Nanobody substitutions against a DUF302 protein

The target is a DUF302 domain-containing protein from Halomonas sp. Its binding site is a mostly helical surface rich in acidic residues.

Target sequence: MSWLLEALREAVEAEGMFIVTEAGPTEAAANRGVVIPGNRVIGVFRNDYAVEILRLSVPAMVEAPIRFYVTENEDGSATPSWKTPSHVLAPYLEEGGDALAEIGHELDAVFDAIAHRAVERID

Starting nanobody sequence: QVQLVESGGGSVQAGGSLRLSCAASGVTVSKLRIGWFRQAPGKQREFVAAIFSSAGSTYYADSVKGRFTITRDNAKNTMYLQMDSLKPEDTAVYYCNARPLGSFSPEYYYWGQGTQVTVSS

Computed backbone of the complex, before any changes:
Amino acid sequence: MSWLLEALREAVEAEGMFIVTEAGPTEAAANRGVVIPGNRVIGVFRNDYAVEILRLSVPAMVEAPIRFYVTENEDGSATPSWKTPSHVLAPYLEEGGDALAEIGHELDAVFDAIAHRAVERID
Amino acid sequence: QVQLVESGGGSVQAGGSLRLSCAASGVTVSKLRIGWFRQAPGKQREFVAAIFSSAGSTYYADSVKGRFTITRDNAKNTMYLQMDSLKPEDTAVYYCNARPLGSFSPEYYYWGQGTQVTVSS
């Protein structure tokens, strides 16, 4: 669990993005005596993308930061998952058009690169 | 300096196929968002297709979806647009365009000179 989180943090920075939020119930639950598997949400952001999205659809900004999800498997390994940015932005395409759709697909490539880099580092 | 050179345009009958190439120099295509735009006489330039730097993520305008395929050859530093089932309304000058990921200011946009595609009925 912790190795994938560190690899993911390093991969986000290596791909030119920033982590702006982290949240998860696991540590807080443990502090009150409840043990659950590792569970973490990682919010990924870059101002250049945010400003361009805002120019195309103000409501779409509610989706920022777009997030990776890291869950602990039964064998102690960890799994990264995410909704693709193109899927996340899809509800706003009537307003944002092809320009917003392009940004979504561009970010799909960025998120995929982050995930591949993170997985290769822990192998 | 970044240069994009289009090739592969020409004349074809409706229903036919063409393959456009965009050869890049001064930059590595795997680090760019690269796309195709087209402009028919008397019309505004319109988006056709784009391919993004990693994993081969692609996006197509509705008017060409299912008929056109964009691909990238990193070894040749070249991007391709395979155009199948061509229609007269696909007649236009096709422009290759590139920019770095996350760059939206005009000074970071690079355009080719264009290649003519003519589809006759």
């Amino acid at each position: 669990m912790s190795w994938l989180l560190e690899a993911l943090r390093e991969a986000v920075e290596a791909e030119g993005m920033f982590i702006v939020t982290e949240a998860g119930p696991t540590e807080a639950a443990a502090n009150r005596g409840v043990v659950i598997p590792g569970n973490r949400v990682i919010g990924v952001f870059r101002n250049d993308y945010a400003v361009e999205i805002l120019r195309l659809s103000v409501p779409a900004m509610v989706e920022a930061p777009i997030r990776f999800y890291v869950t602990e498997n039964e064998d102690g390994s960890a799994t990264p998952s995410w909704k693709t940015p193109s899927h996340v932005l899809a509800p706003y395409l009537e307003e944002g058009g092809d320009a917003l759709a392009e940004i979504g697909h561009e970010l799909d490539a960025v998120f995929d690169a982050i995930a591949h880099r993170a997985v290769e580092r822990i192998d | 300096q970044v240069q994009l050179v289009e090739s592969g345009g020409g004349s074809v009958q409706a229903g036919g196929s063409l393959r456009l190439s965009c050869a890049a120099s001064g930059v590595t295509v795997s680090k760019l968002r690269i796309g195709w735009f087209r402009q028919a006489p008397g019309k505004q330039r319109e988006f056709v297709a784009a391919i993004f730097s990693s994993a081969g993520s692609t996006y197509y305008a509705d008017s060409v979806k299912g008929r056109f395929t964009i691909t990238r050859d990193n070894a040749k530093n070249t991007m391709y647009l395979q155009m199948d089932s061509l229609k007269p309304e696909d007649t236009a000058v096709y422009y290759c365009n590139a920019r770095p990921l996350g760059s939206f200011s005009p000074e970071y946009y690079y355009w080719g000179q264009g290649t003519q595609v003519t589809v006759s009925s």

All structures and binding effects here come from computation, not measurement. Residues are numbered sequentially along each chain, not by an antibody scheme.

Initially, nanobody Arg33 in CDR1 forms a salt bridge with target Glu102, while CDR2 and CDR3 supply the other main contacts. Each step makes substitutions in the parent sequence, the best nanobody so far, and they are carried forward only if the prediction improves.

Step 1. Binder Thr58 grazes target His105, and Phe104 in CDR3 rests against target Tyr49, Glu52 and Ile103. What follows from changing threonine 58 to asparagine and phenylalanine 104 to isoleucine?

Result: The variant comes out far behind in the prediction, with no reliable binding position. Isoleucine may cover this patch less well than a flat ring, though either substitution could be responsible.

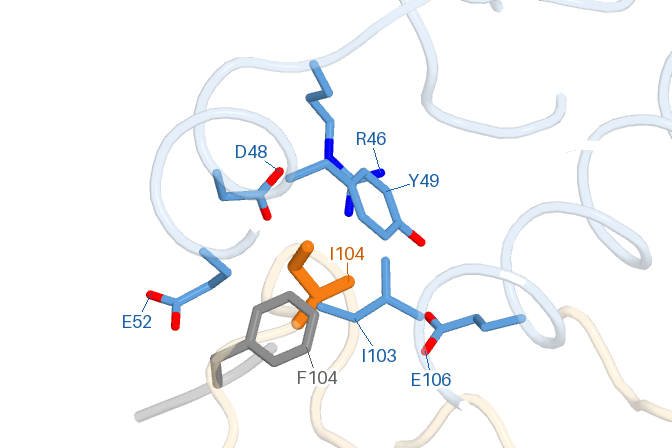
Phenylalanine 104 to isoleucine, with the old side chain gray, the new one orange, and target residues, including Tyr49, Glu52 and Ile103, blue. Only one of the repeated predictions is pictured each time, with dashes for its possible hydrogen bonds; only those that persist from model to model count as bonds in the text.

Step 2. The backbone of binder Gly102 hydrogen-bonds to target Tyr49 and Glu106, and binder Phe104 also meets that tyrosine. How do glycine 102 to tryptophan and phenylalanine 104 to histidine fare?

Result: The pair is computed to be highly unfavorable, and no dependable complex emerges. Tryptophan may crowd the loop, while histidine offers a smaller, more polar ring.

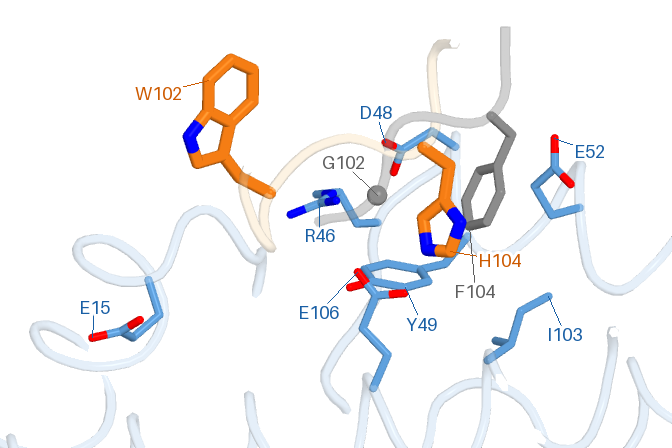
Glycine 102 to tryptophan and phenylalanine 104 to histidine, near target Tyr49, Ile103 and Glu106.

Step 3. Binder Thr58 and Pro100 brush target His105 and Glu106 respectively, while Phe104 lies against target Tyr49, Glu52 and Ile103. What about threonine 58 to valine, proline 100 to phenylalanine and phenylalanine 104 to glutamate?

Result: This is expected to be a much weaker binder, and its placement is uncertain. The new glutamate may be repelled by target Glu52, and losing proline could loosen CDR3.

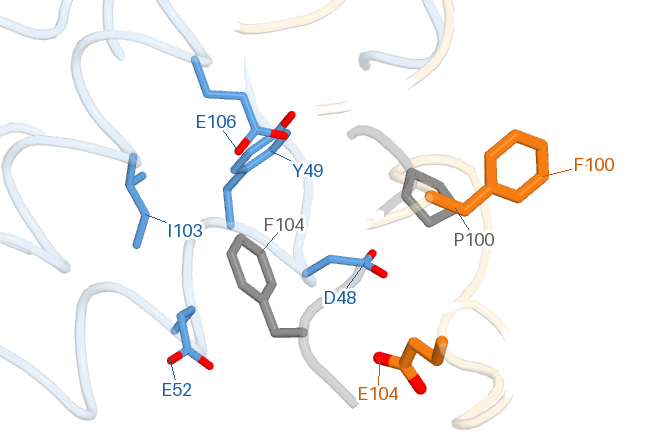
Phenylalanine 104 to glutamate and proline 100 to phenylalanine, overlaid on the parent's pose near target Tyr49, Glu52 and Glu106.

Step 4. Binder Ser54 in CDR2 has no lasting target contact, whereas Arg99 in CDR3 forms a salt bridge with target Glu106. What do serine 54 to arginine and arginine 99 to glutamine do?

Result: The prediction puts the variant far behind, without a trustworthy arrangement. Neutral glutamine cannot keep the salt bridge, a plausible cause.

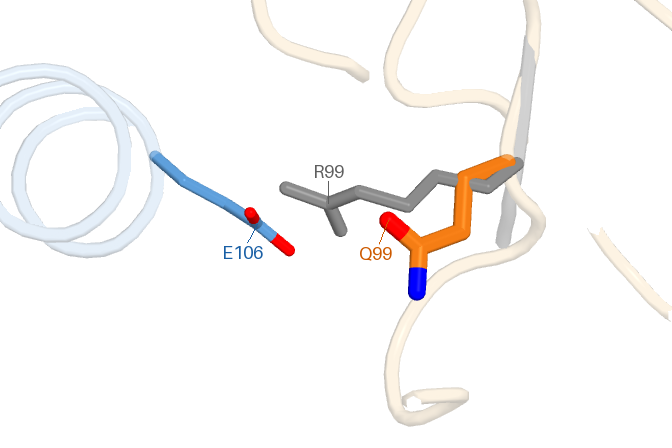
Arginine 99 to glutamine, overlaid on the parent's pose beside target Glu106.

Step 5. Neither Leu32 in CDR1 nor Ser54 in CDR2 consistently touches the target. What is the effect of leucine 32 to tyrosine with serine 54 to proline?

Result: It is computed to be very unfavorable, leaving the binding position unresolved. The contacts do not explain this; altered loop shapes might.

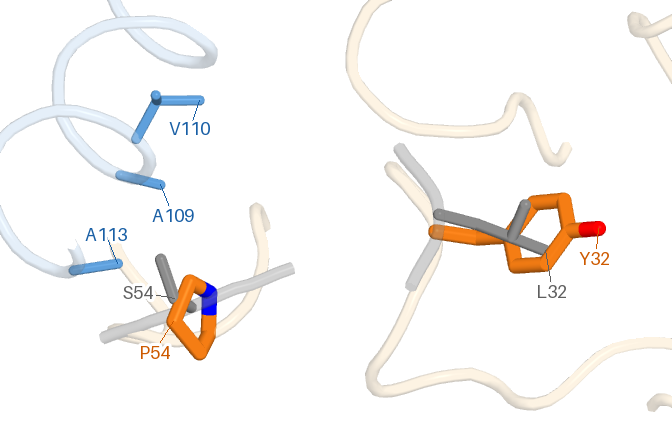
Leucine 32 to tyrosine and serine 54 to proline, with target Ala109, Val110 and Ala113.

Step 6. Phe52 in CDR2 lies across target Glu102, His105 and Glu106, and Leu101 in CDR3 leans on the last of these. How does the design respond to phenylalanine 52 to threonine and leucine 101 to tyrosine?

Result: A much weaker binder is expected, with no convincing fit. Threonine is probably too short to replace the ring, and tyrosine may be too bulky at 101.

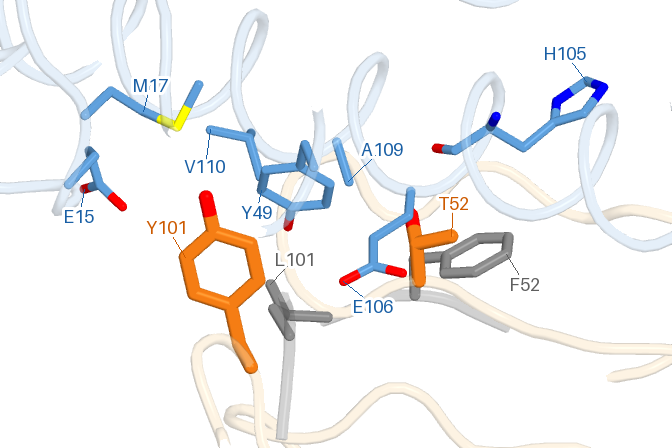
Phenylalanine 52 to threonine and leucine 101 to tyrosine, superimposed on the parent's pose near target His105, Glu106 and Val110.

Step 7. Binder Ser53 and Ser54 lack steady contacts, and Pro100 only skims target Glu106. What happens with serine 53 to asparagine, serine 54 to proline and proline 100 to lysine?

Result: The design falls far behind in the prediction and cannot be placed reliably. Adding one proline and removing another may disturb both loops.

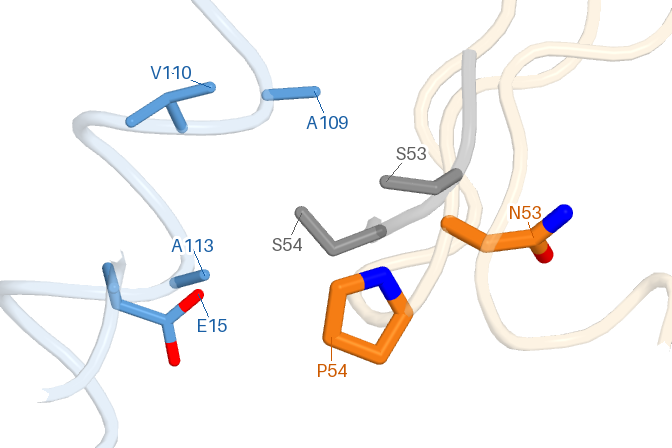
Serine 53 to asparagine and serine 54 to proline, with target Ala109, Val110 and Ala113.

Step 8. Tyr59 in CDR2 hydrogen-bonds to target Asp98, touches target Ala101, and shares target Glu102 and His105 with binder Phe52. What comes of phenylalanine 52 to isoleucine and tyrosine 59 to glutamate?

Result: These substitutions are computed to be strongly unfavorable, and the complex is poorly defined. Losing two rings and bringing negative charge toward an acidic helix may both contribute.

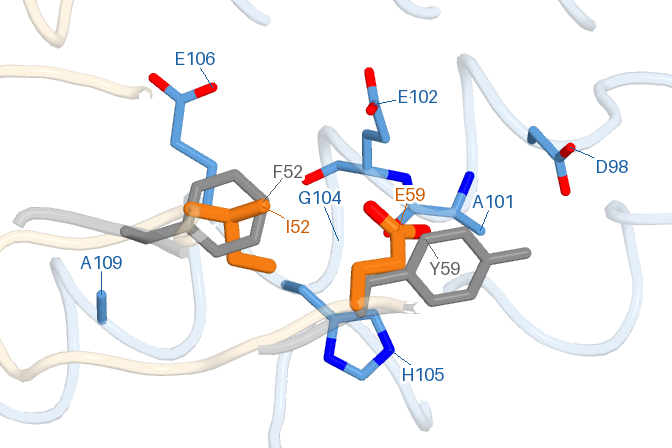
Phenylalanine 52 to isoleucine and tyrosine 59 to glutamate, overlaid on the parent's pose near target Asp98, Glu102 and His105.

Step 9. Binder Phe52 covers target Glu102, His105 and Glu106, while Tyr109 in CDR3 has no regular partner on the target. How do phenylalanine 52 to tyrosine and tyrosine 109 to glutamine fare?

Result: The variant comes out far ahead in the prediction and becomes the parent sequence. Binder Tyr52 keeps the ring's contacts and adds a hydrogen bond to target Glu102, although binder Ser57 loses its bond to the backbone of target His105. Binder Gln109 makes no steady contact, so the added hydroxyl is a plausible explanation, but the two substitutions are not tested separately.

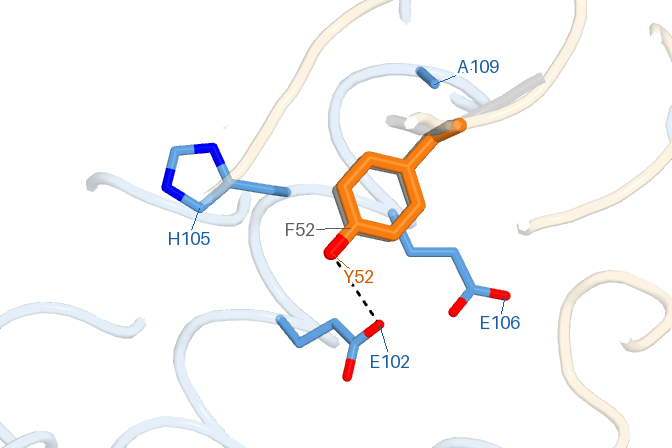
Phenylalanine 52 to tyrosine, beside target Glu102, His105 and Glu106.

Step 10. Ala50 in CDR2 just reaches target Glu102, the hydrogen-bond partner of binder Tyr52. What follows from alanine 50 to lysine and tyrosine 52 to tryptophan?

Result: This is expected to be a far weaker binder, with no settled position. Although lysine complements the target's charge, two larger side chains may overcrowd this spot.

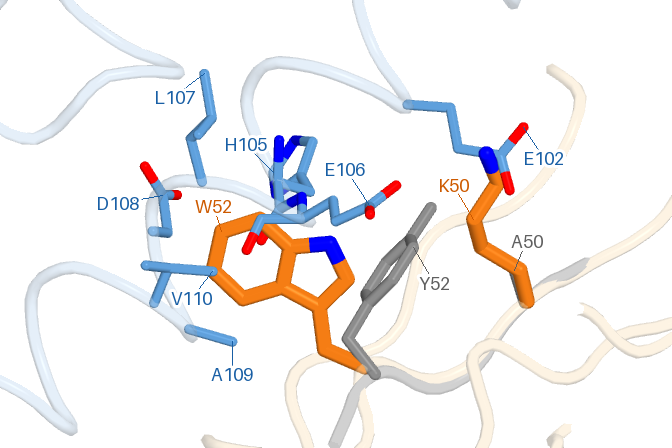
Alanine 50 to lysine and tyrosine 52 to tryptophan, superimposed on the parent's pose near target Glu102, His105 and Glu106.

Step 11. Binder Tyr52 bonds to target Glu102, and Ala55 in CDR2 grazes target Ala109. What about tyrosine 52 to arginine with alanine 55 to isoleucine?

Result: The pair lands far behind in the prediction, yielding no credible complex. A flexible positive side chain may be a poor replacement for the ring, though isoleucine could also interfere.

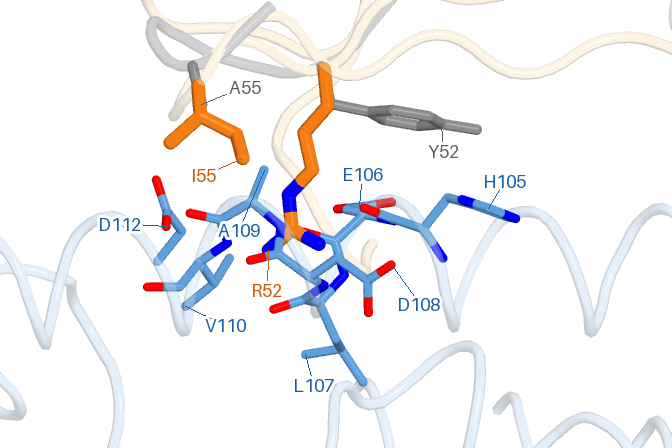
Tyrosine 52 to arginine and alanine 55 to isoleucine, overlaid on the parent's pose near target His105, Glu106 and Ala109.

Step 12. Binder Arg99 pairs with target Glu106, and binder Gly102 makes backbone hydrogen bonds to target Tyr49 and Glu106. What do arginine 99 to lysine and glycine 102 to leucine do?

Result: The combination is computed to be favorable, and both substitutions are kept. Binder Lys99 preserves the salt bridge. Binder Leu102 bonds through its backbone to target Arg46 and Glu106 and nestles against target Tyr49, Glu106, Leu107 and Val110. Covering this largely hydrophobic patch may outweigh the lost contact between binder Tyr59 and target Glu102, although lysine could contribute too.

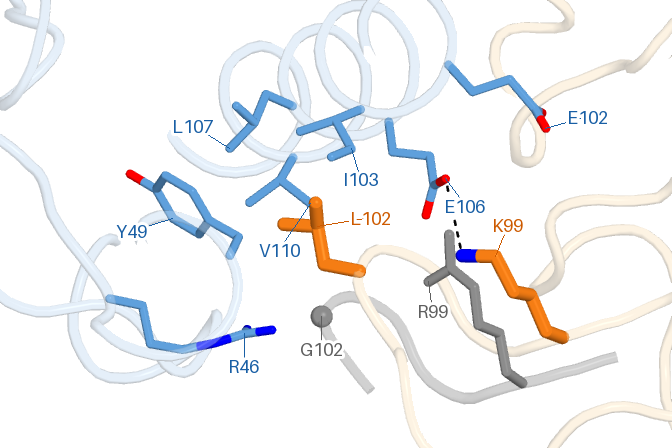
Arginine 99 to lysine and glycine 102 to leucine, with target Arg46, Tyr49, Glu106, Leu107 and Val110.

Step 13. Binder Tyr52 and Tyr59 hydrogen-bond to target Glu102 and Asp98 respectively. What is the effect of tyrosine 52 to phenylalanine and tyrosine 59 to serine?

Result: A much weaker binder is expected, and its orientation is unclear. Phenylalanine supports a modelled complex in the starting design, so losing the ring at 59 probably adds to any cost of removing the hydroxyl at 52.

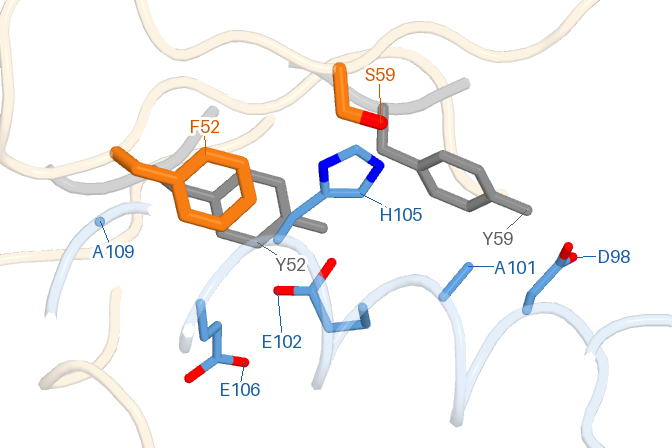
Tyrosine 52 to phenylalanine and tyrosine 59 to serine, near target Asp98, Glu102 and His105.

Step 14. Binder Ser53 now brushes target Ala109, while Thr28 in CDR1 and Ser54 in CDR2 make no lasting contact. What happens with threonine 28 to isoleucine, serine 53 to glycine and serine 54 to aspartate?

Result: The variant is expected to be a stronger binder, and all three enter the parent sequence. None of the new residues steadily touches the target, but binder Leu101 gains contact with target Ala109. The benefit may be indirect, through loop shape, and cannot be assigned to one substitution.

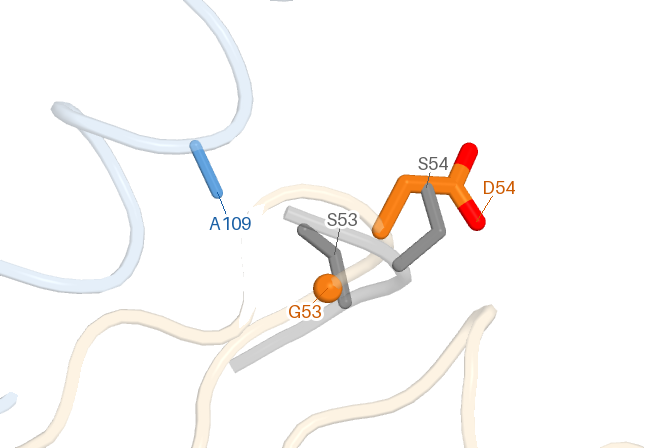
Serine 53 to glycine and serine 54 to aspartate, with target Ala109.

Step 15. Binder Ala50 skims target Glu102, binder Tyr52 bonds to it, and binder Leu101 rests on target Glu106, Ala109 and Val110. How do alanine 50 to valine, tyrosine 52 to asparagine and leucine 101 to tryptophan fare?

Result: Together they are computed to be highly unfavorable, with no dependable fit. Asparagine probably loses the ring's packing, and tryptophan may overfill leucine's space.

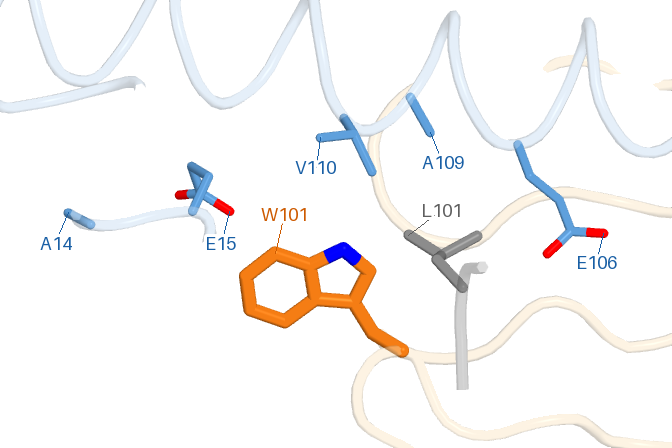
Leucine 101 to tryptophan, overlaid on the parent's pose near target Glu106, Ala109 and Val110.

Step 16. Binder Tyr52 and Leu101 both press against target Glu106 and its neighbors. What comes of tyrosine 52 to serine and leucine 101 to glutamine?

Result: In the prediction the design trails far behind, lacking a reliable placement. These polar replacements likely give up too much nonpolar contact with the helix.

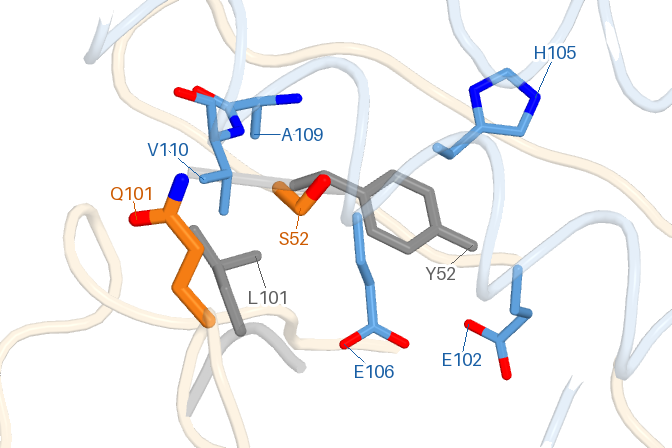
Tyrosine 52 to serine and leucine 101 to glutamine, superimposed on the parent's pose near target Glu102, Glu106 and Val110.

Step 17. Between them, binder Tyr52 and Leu101 span the target helix from Glu102 to Val110. What about tyrosine 52 to asparagine with leucine 101 to histidine?

Result: This is expected to be a far weaker binder, with an uncertain bound structure. Hydrogen-bonding groups alone seem unable to replace the packing, though the two effects cannot be separated.

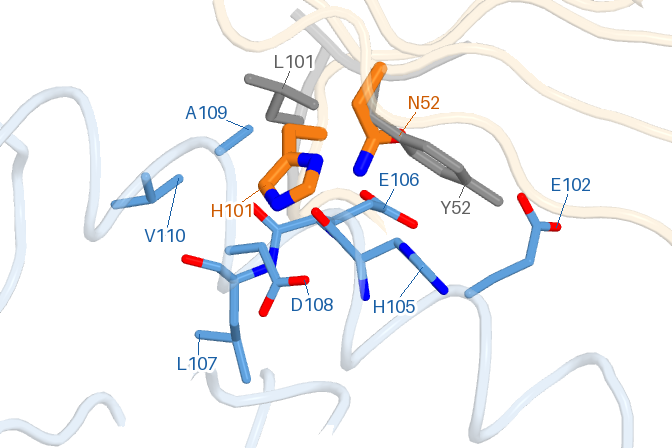
Tyrosine 52 to asparagine and leucine 101 to histidine, overlaid on the parent's pose near target Glu102, Glu106 and Ala109.

Step 18. Binder Tyr52 contacts target Glu102, His105 and Glu106, binder Ala55 now grazes target Asp112, and binder Lys99 pairs with target Glu106. What follows from tyrosine 52 to leucine, alanine 55 to serine and lysine 99 to arginine?

Result: The variant comes out far behind in the prediction. Binder Arg99 bridges to both target Glu102 and Glu106, but binder Leu52 touches only the latter, and Ser55 merely brushes target Ala109. Binder Tyr59 regains target Glu102 while losing its hydrogen bond and packing with target Asp98, and binder Arg33 loses contact with target Glu106. The extra salt bridge apparently cannot offset these losses.

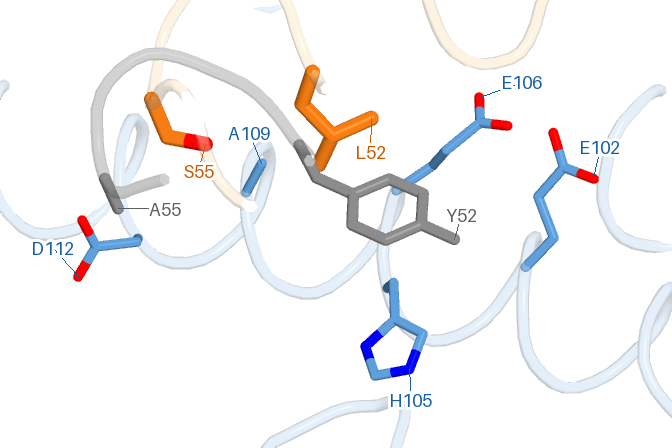
Tyrosine 52 to leucine and alanine 55 to serine, near target Glu106, Ala109 and Asp112.

The best design is the one from step 14, which also carries the substitutions from steps 9 and 12. It has Ile28, Tyr52, Gly53, Asp54, Lys99, Leu102 and Gln109, is modelled with a confident interface, and is expected to be a much stronger binder than the start.

Final sequence: QVQLVESGGGSVQAGGSLRLSCAASGVIVSKLRIGWFRQAPGKQREFVAAIYGDAGSTYYADSVKGRFTITRDNAKNTMYLQMDSLKPEDTAVYYCNAKPLLSFSPEYQYWGQGTQVTVSS

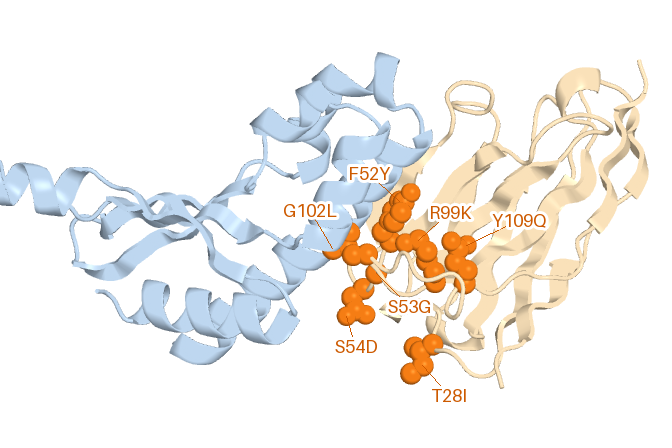
The whole final complex, with the target pale blue, the binder pale orange, and side chains that differ from the start as orange spheres.

The predictions favor a binder that combines charge pairing with close packing along the acidic helix. Positive side chains at binder positions 33 and 99 meet target Glu102 and Glu106. Tyrosines at 52 and 59 lay their rings against target His105 and hydrogen-bond to target Glu102 and Asp98, both also touched by the nanobody's framework Phe47. In CDR3, medium-sized hydrophobic residues suit 101 and 102, where leucines together cover target Tyr49, Leu107, Ala109 and Val110. Binder Phe104 supplies a nonpolar ring against target Asp48, Tyr49, Glu52 and Ile103.

The predictions disfavor variants that remove the rings at binder positions 52 or 59, replace Phe104, neutralize 99, make 101 polar, put proline at 54, or place tryptophan at 52, 101 or 102. Because every step combines substitutions, each of these single-position preferences remains an inference.